Designing a binder for the transcriptional regulator np20

This site on np20, a transcriptional regulator from a Magnetococcales bacterium, poses a problem of mixed chemistry. Its largely helical surface sets greasy methionines and aromatic rings beside arginines and acidic side chains. A partner must cover the nonpolar patches while accommodating the charges around them.

Target sequence: MQTGFLPFQHDHDRCKAGILGKADAICRQKKVRLTPQRREVLAILSGSHRCLGAYDILGQMNGRTGRRLAPMAVYRSLEFLMDMGLVHRVGIRNAYFACTHPGHDQRPQFWICRHCDCVVETESYAIANLLPQVAQDIGFNLETVNVELVGVCSDCKGEHS

Starting binder, an 85-residue minibinder: QSLGLEPEPSSRADLRALAARLGDEPVPVHYAARVRRGGRRLAAFIKTARREGDVVRADANVFDPFSDSDDSEPGELVVRVSPSQ

This is the structural model for those sequences.
Amino acid sequence: MQTGFLPFQHDHDRCKAGILGKADAICRQKKVRLTPQRREVLAILSGSHRCLGAYDILGQMNGRTGRRLAPMAVYRSLEFLMDMGLVHRVGIRNAYFACTHPGHDQRPQFWICRHCDCVVETESYAIANLLPQVAQDIGFNLETVNVELVGVCSDCKGEHS
Amino acid sequence: QSLGLEPEPSSRADLRALAARLGDEPVPVHYAARVRRGGRRLAAFIKTARREGDVVRADANVFDPFSDSDDSEPGELVVRVSPSQ
């Protein structure tokens, strides 16, 4: 599985198609509609290496079709997609990223490059298991985990530093 | 219907963080808050917000994210900011 910041991710288009296909299946299973607008928002996010703000998404939607959608239309779609586990809001950037492994019990980690805003999603069991163990040691009832990590990717580190 | 509209903790924190950038005139914010009304989870699209003394007041359109319709209704969120500096 290609989850790193490596420059050759030959299956970008395949990854997008996979995410959209999984989204269609999940929505069918839950008997909710992945409306064309909801699907378009997910498609825009799935085709991006970096997290995108709501206004970036809006601009892409309006620019492609000459539509004049209001910002609320994008936020409505994003709220649906987040509730379905298909999109994650990256709090540090106030931006959004399509989940590459949509599932109900996933505890992903998001690695964010501060120079290029690229985001990689990982599912490290070592990280996921460490936090509950620490919580148990301090007597804390851990309910939710959101791991966002900021640093510099290999491409940006290789540039003039 | 807007009575008892309560922001969830993360949205309350986001609105408090905006307070330092807000004056007494409403300005566009364009943020979607997660809210509850009578235990029902909804979303509130914030159109404008202002700071009024110790509170942030935000005008919003409230909607159900799972509804297939574009229906929304007006609402207001009020969040108390920290009193001291």

All structures and outcomes here are computed predictions, and none is measured in an assay. Each candidate is compared with the template, meaning the best design so far.

1. Problem: Binder F63, on the third strand, packs against target M72, R76 and E79. Is the F63->A candidate predicted to bind more strongly? Solution: No, it is predicted to bind far more weakly. No reliable pose emerges. A methyl group probably cannot replace the ring's broad cover of the target helix. The template stays.

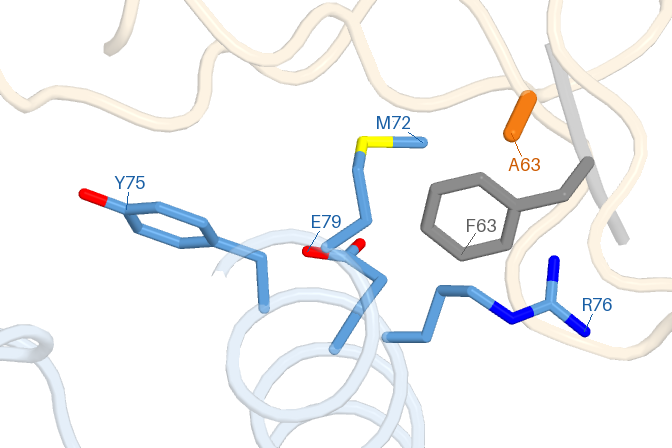
Binder F63->A beside target M72, Y75, R76 and E79, with the old side chain gray, the new one orange and target residues blue. These views use one predicted model apiece and draw its polar contacts as dashes; the description keeps to bonds found in a majority of the models.

2. Problem: I need a binder at least as good as the template. Binder loop residue F66 rests on target V32, F80, D83 and M84. Does F66->M clear that bar? Solution: Yes, and it is predicted to surpass it by far. Methionine lies against target V32 and F80, no longer against D83. Its flexible chain may fit this nonpolar patch better than a rigid ring. F66->M enters the template.

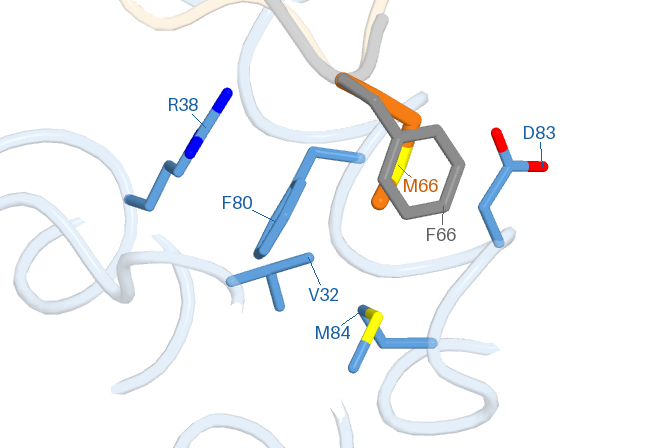
Binder F66->M with target V32, R38, F80, D83 and M84.

3. Problem: Binder A32, on the first strand, touches target Y75 and E79, while binder loop residue D68 forms salt bridges with target R33 and R38. Do A32->I and D68->G together reduce affinity? Solution: Yes, predicted affinity falls sharply. Isoleucine keeps the same neighbors, glycine only grazes target R38, and binder S69 loses its backbone hydrogen bond to target R76. Crowding by isoleucine or a loop loosened by glycine could be responsible. Neither is kept.

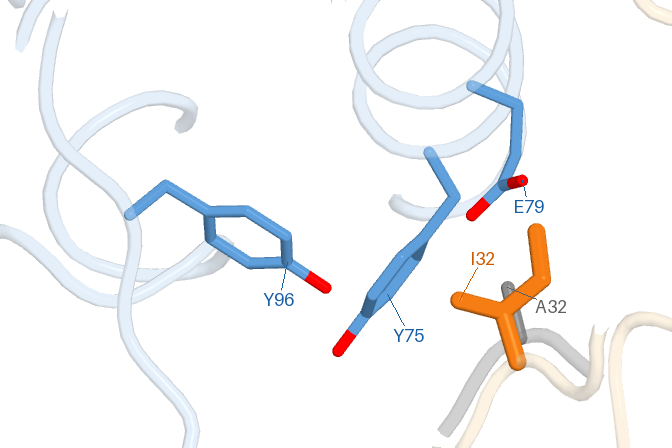
Binder A32->I with target Y75, E79 and Y96.

4. Problem: Binder F45, on the second strand, covers target P71, M72 and Y75. Binder loop residue P65 touches target E79 and makes a backbone hydrogen bond to target R38. Do F45->Y and P65->V make the association less stable? Solution: Yes, the modelled association is less stable. Tyrosine loses target P71, while valine touches target E79 and D83 but gives up the hydrogen bond. An added hydroxyl or a reshaped loop might explain this, and the pair cannot separate them. The template stays.

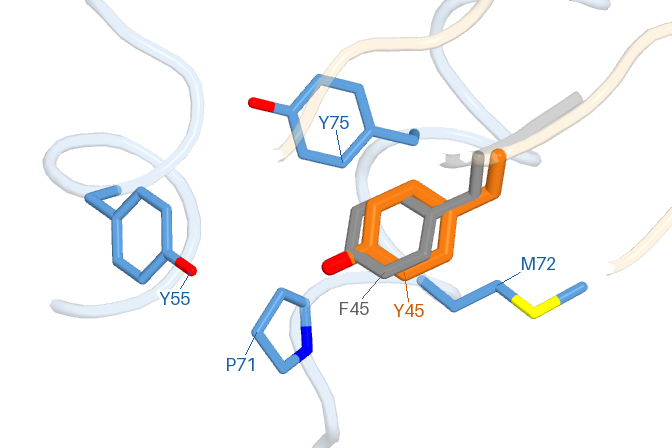
Binder F45->Y with target Y55, P71, M72 and Y75.

5. Problem: Binder H30, on the first strand, both packs against and hydrogen-bonds to target Y55. Is the H30->I candidate predicted to bind more strongly? Solution: No, its predicted binding is weaker. Isoleucine contacts target Y55 and Y75, but its side chain cannot hydrogen-bond. Nonpolar contact apparently does not repay that loss, and H30 stays.

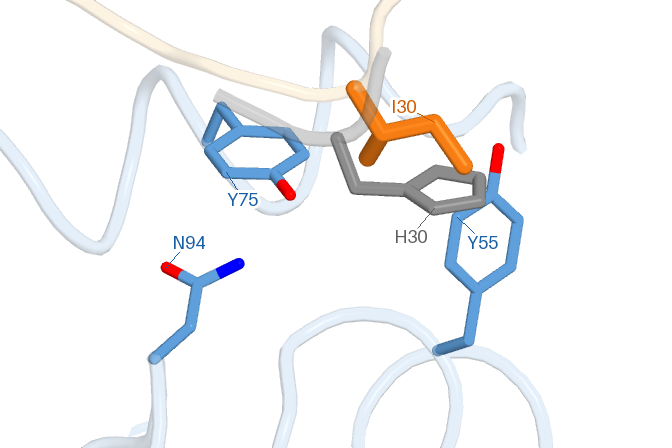
Binder H30->I with target Y55, Y75 and N94.

6. Problem: Binder R34, on the first strand, forms salt bridges with target E79 and D83. Is R34->Q at least as good as the template? Solution: Yes, it is predicted to match it. Glutamine merely brushes target E79, M82 and D83, so the bridges seem to add little, perhaps because water competes for these charges. With no gain, R34 stays.

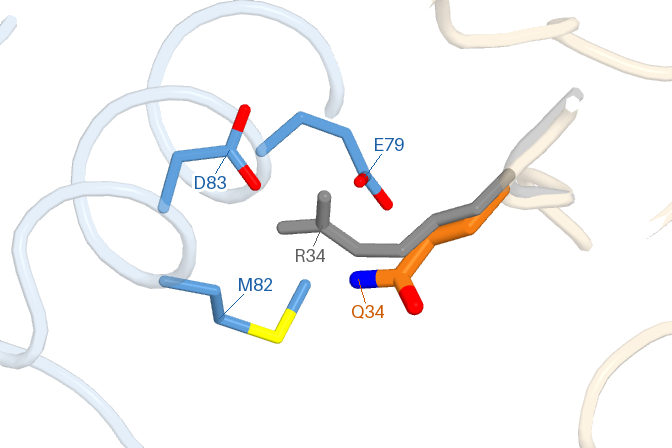
Binder R34->Q with target E79, M82 and D83.

7. Problem: Binder Y31, on the first strand, lightly touches target Y75, R89 and N94, and binder loop residue S84 has no lasting target contact. Do Y31->R and S84->H reduce affinity? Solution: No, predicted affinity increases. The new arginine sits near target R89, a like charge, and the histidine makes no stable contact. The contacts do not explain the gain, and neither substitution can be credited alone. Both enter the template.

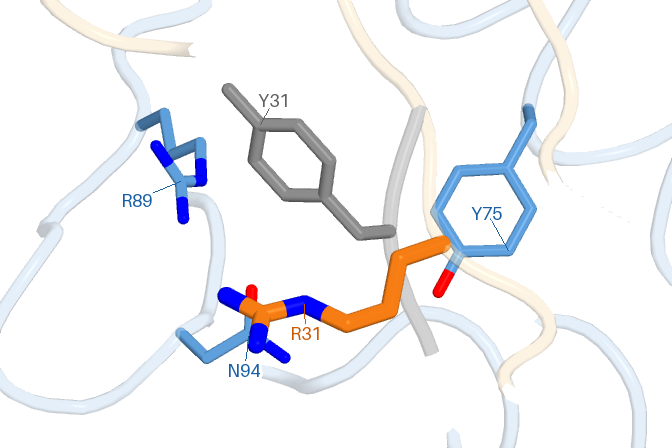
Binder Y31->R with target Y75, R89 and N94.

8. Problem: Binder S10, in the first helix, has no consistent partner on the target. Does S10->D make the association less stable? Solution: No, computed stability is about the same. Aspartate gains a hydrogen bond to target N146, but such a peripheral bond may do little more than replace one to water. S10 stays.

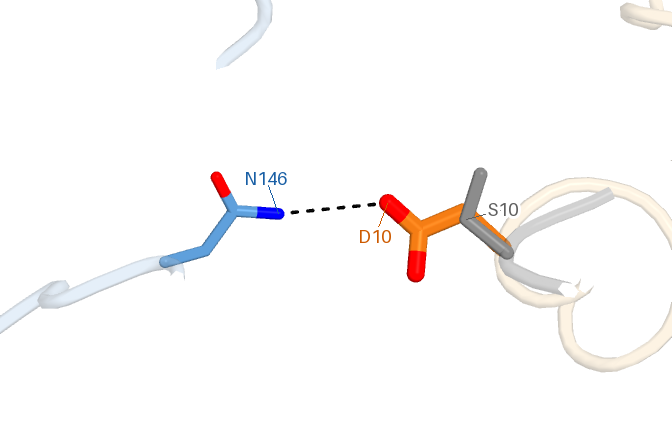
Binder S10->D with target N146.

9. Problem: Binder loop residue D70 makes a backbone hydrogen bond to target R76. Is the D70->E candidate predicted to bind more strongly? Solution: No, its predicted binding is comparable. Glutamate keeps both the bond and the charge, and a main-chain contact probably depends little on side-chain length. The template is unchanged.

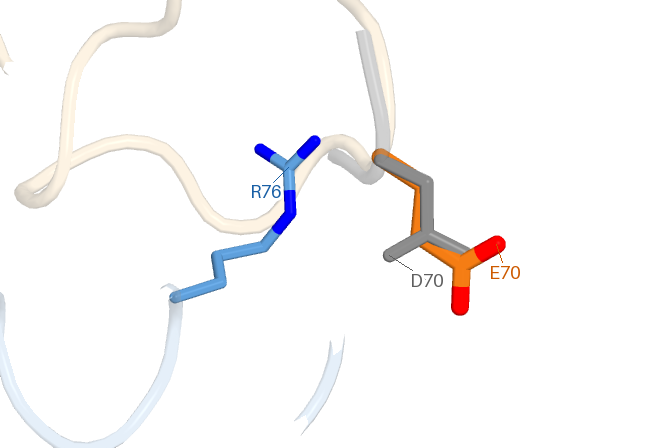
Binder D70->E with target R76.

10. Problem: In the current template, binder M66 lies against target V32, F80 and M84, while binder S72, also in a loop, skims target M72 and R76. Does a candidate with M66->D and S72->E hold the template's level? Solution: No, it is predicted to fall far short. Its placement on the target is uncertain. Pressing a carboxylate into a nonpolar patch is a likely cost, although S72->E may contribute. Both are dropped.

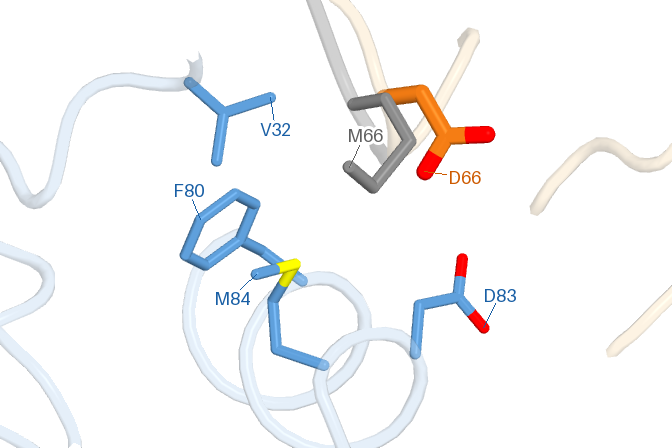
Binder M66->D with target V32, F80, D83 and M84, the candidate overlaid on the earlier design's pose.

11. Problem: Binder A20, in the first helix, and binder R37, on the first strand, have no regular contact with the target. Do A20->P and R37->V reduce affinity? Solution: No, predicted affinity is steady. Neither new residue engages the target, which may explain the tolerance even though proline can disrupt a helix. Neither is kept.

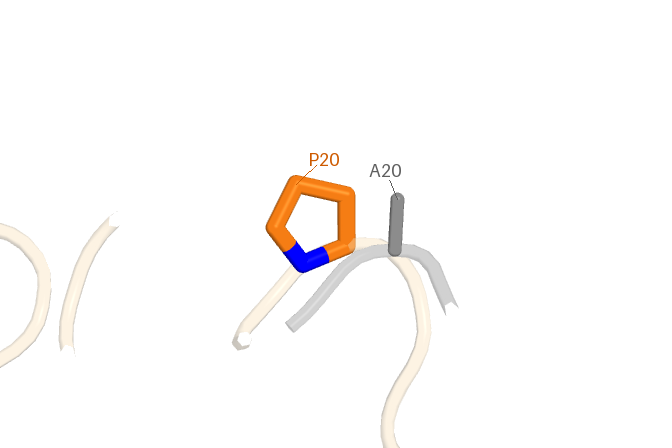
Binder A20->P, with no target residue near enough to draw.

12. Problem: The ring of binder F45 lies across target P71, M72 and Y75. Does F45->N make the association less stable? Solution: Yes, the predicted association is much less stable. No dependable pose is found. A small polar amide probably cannot cover this hydrophobic surface as the ring does. F45 stays.

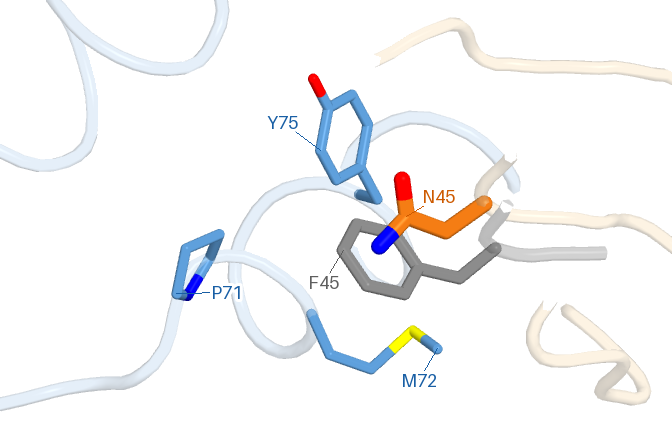
Binder F45->N with target P71, M72 and Y75.

13. Problem: Binder F63 spans target M72, R76 and E79. Is the F63->Y candidate predicted to bind more strongly? Solution: No, it is predicted to bind more weakly. Tyrosine keeps target M72 and R76 but loses E79. The hydroxyl may shift the ring from a close fit, so aromatic character alone seems insufficient. F63 stays.

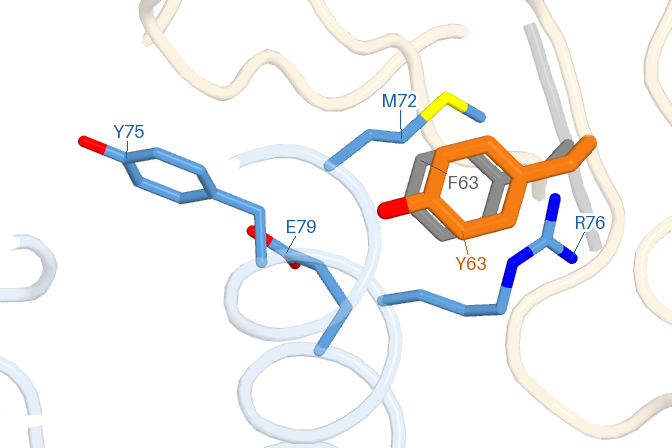
Binder F63->Y with target M72, Y75, R76 and E79.

14. Problem: Binder loop residue G4 has no persistent target contact, and binder D70 bonds through its backbone to target R76. Is a candidate with G4->A and D70->E at least as good as the template? Solution: Yes, it is predicted to match it. Alanine gains no partner and glutamate preserves the bond, so the interface seems little altered. Neither is carried forward.

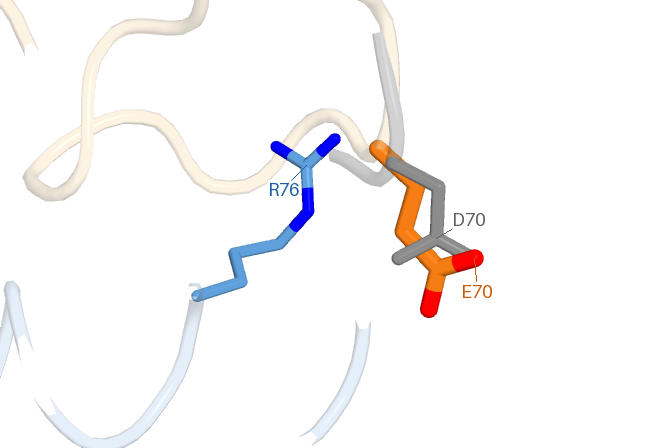
Binder D70->E with target R76.

15. Problem: Binder F63 contacts target M72, R76 and E79, and binder loop residue D71 makes a backbone hydrogen bond to target R76. Do F63->L and D71->Y reduce affinity? Solution: Yes, predicted affinity drops steeply. The candidate has no well-defined pose. Losing the flat ring fits the other results at binder position 63, but a bulky tyrosine could also disturb the loop. The template stays.

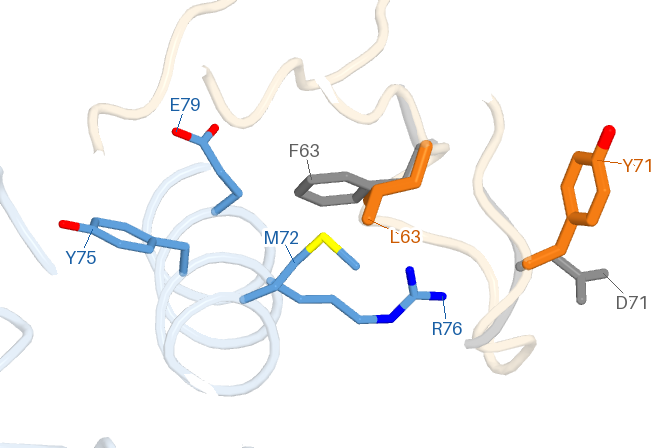
Binder F63->L and D71->Y with target M72, Y75, R76 and E79.

16. Problem: Binder D68 pairs its charge with target R33 and R38. Does D68->A make the association less stable? Solution: No, modelled stability is about the same. Alanine has only faint contact with those arginines, so the salt bridges appear dispensable. The loss in candidate 3 therefore more likely reflects A32->I, glycine's flexibility, or both. D68 stays.

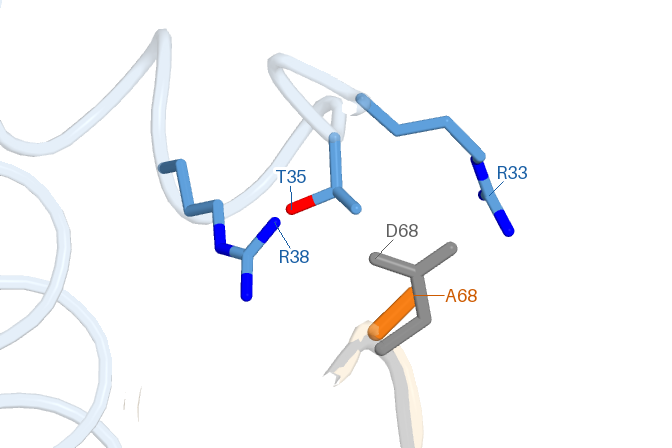
Binder D68->A with target R33, T35 and R38.

The best design overall is candidate 7, carrying F66->M, Y31->R and S84->H. It has a confidently modelled interface and is predicted to bind far better than the starting binder.

Final sequence: QSLGLEPEPSSRADLRALAARLGDEPVPVHRAARVRRGGRRLAAFIKTARREGDVVRADANVFDPMSDSDDSEPGELVVRVSPHQ

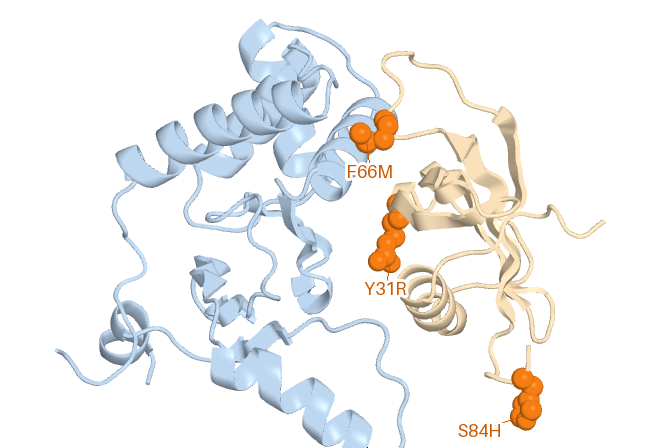
The whole final complex, with the target pale blue, the binder pale orange and side chains that differ from the start shown as orange spheres.

For this target, the predictions favor closely fitted nonpolar packing. They favor phenylalanine at binder position 63, against target M72, R76 and E79, and at binder position 45, against target P71, M72 and Y75. Methionine is preferred at binder position 66, on target V32, F80 and M84, and histidine at binder position 30, where it can hydrogen-bond to target Y55. Binder R31 and H84 are favored as a pair, for reasons that remain unclear.

The predictions disfavor shrinking either phenylalanine, adding a hydroxyl at binder position 63, or making binder position 30 purely nonpolar. Paired substitutions also suggest, less firmly, avoiding charge at binder position 66 and bulk at binder position 32, and preserving the loop whose backbone bonds to target R38 and R76. The salt bridges from binder R34 and D68 can each be given up with little predicted change.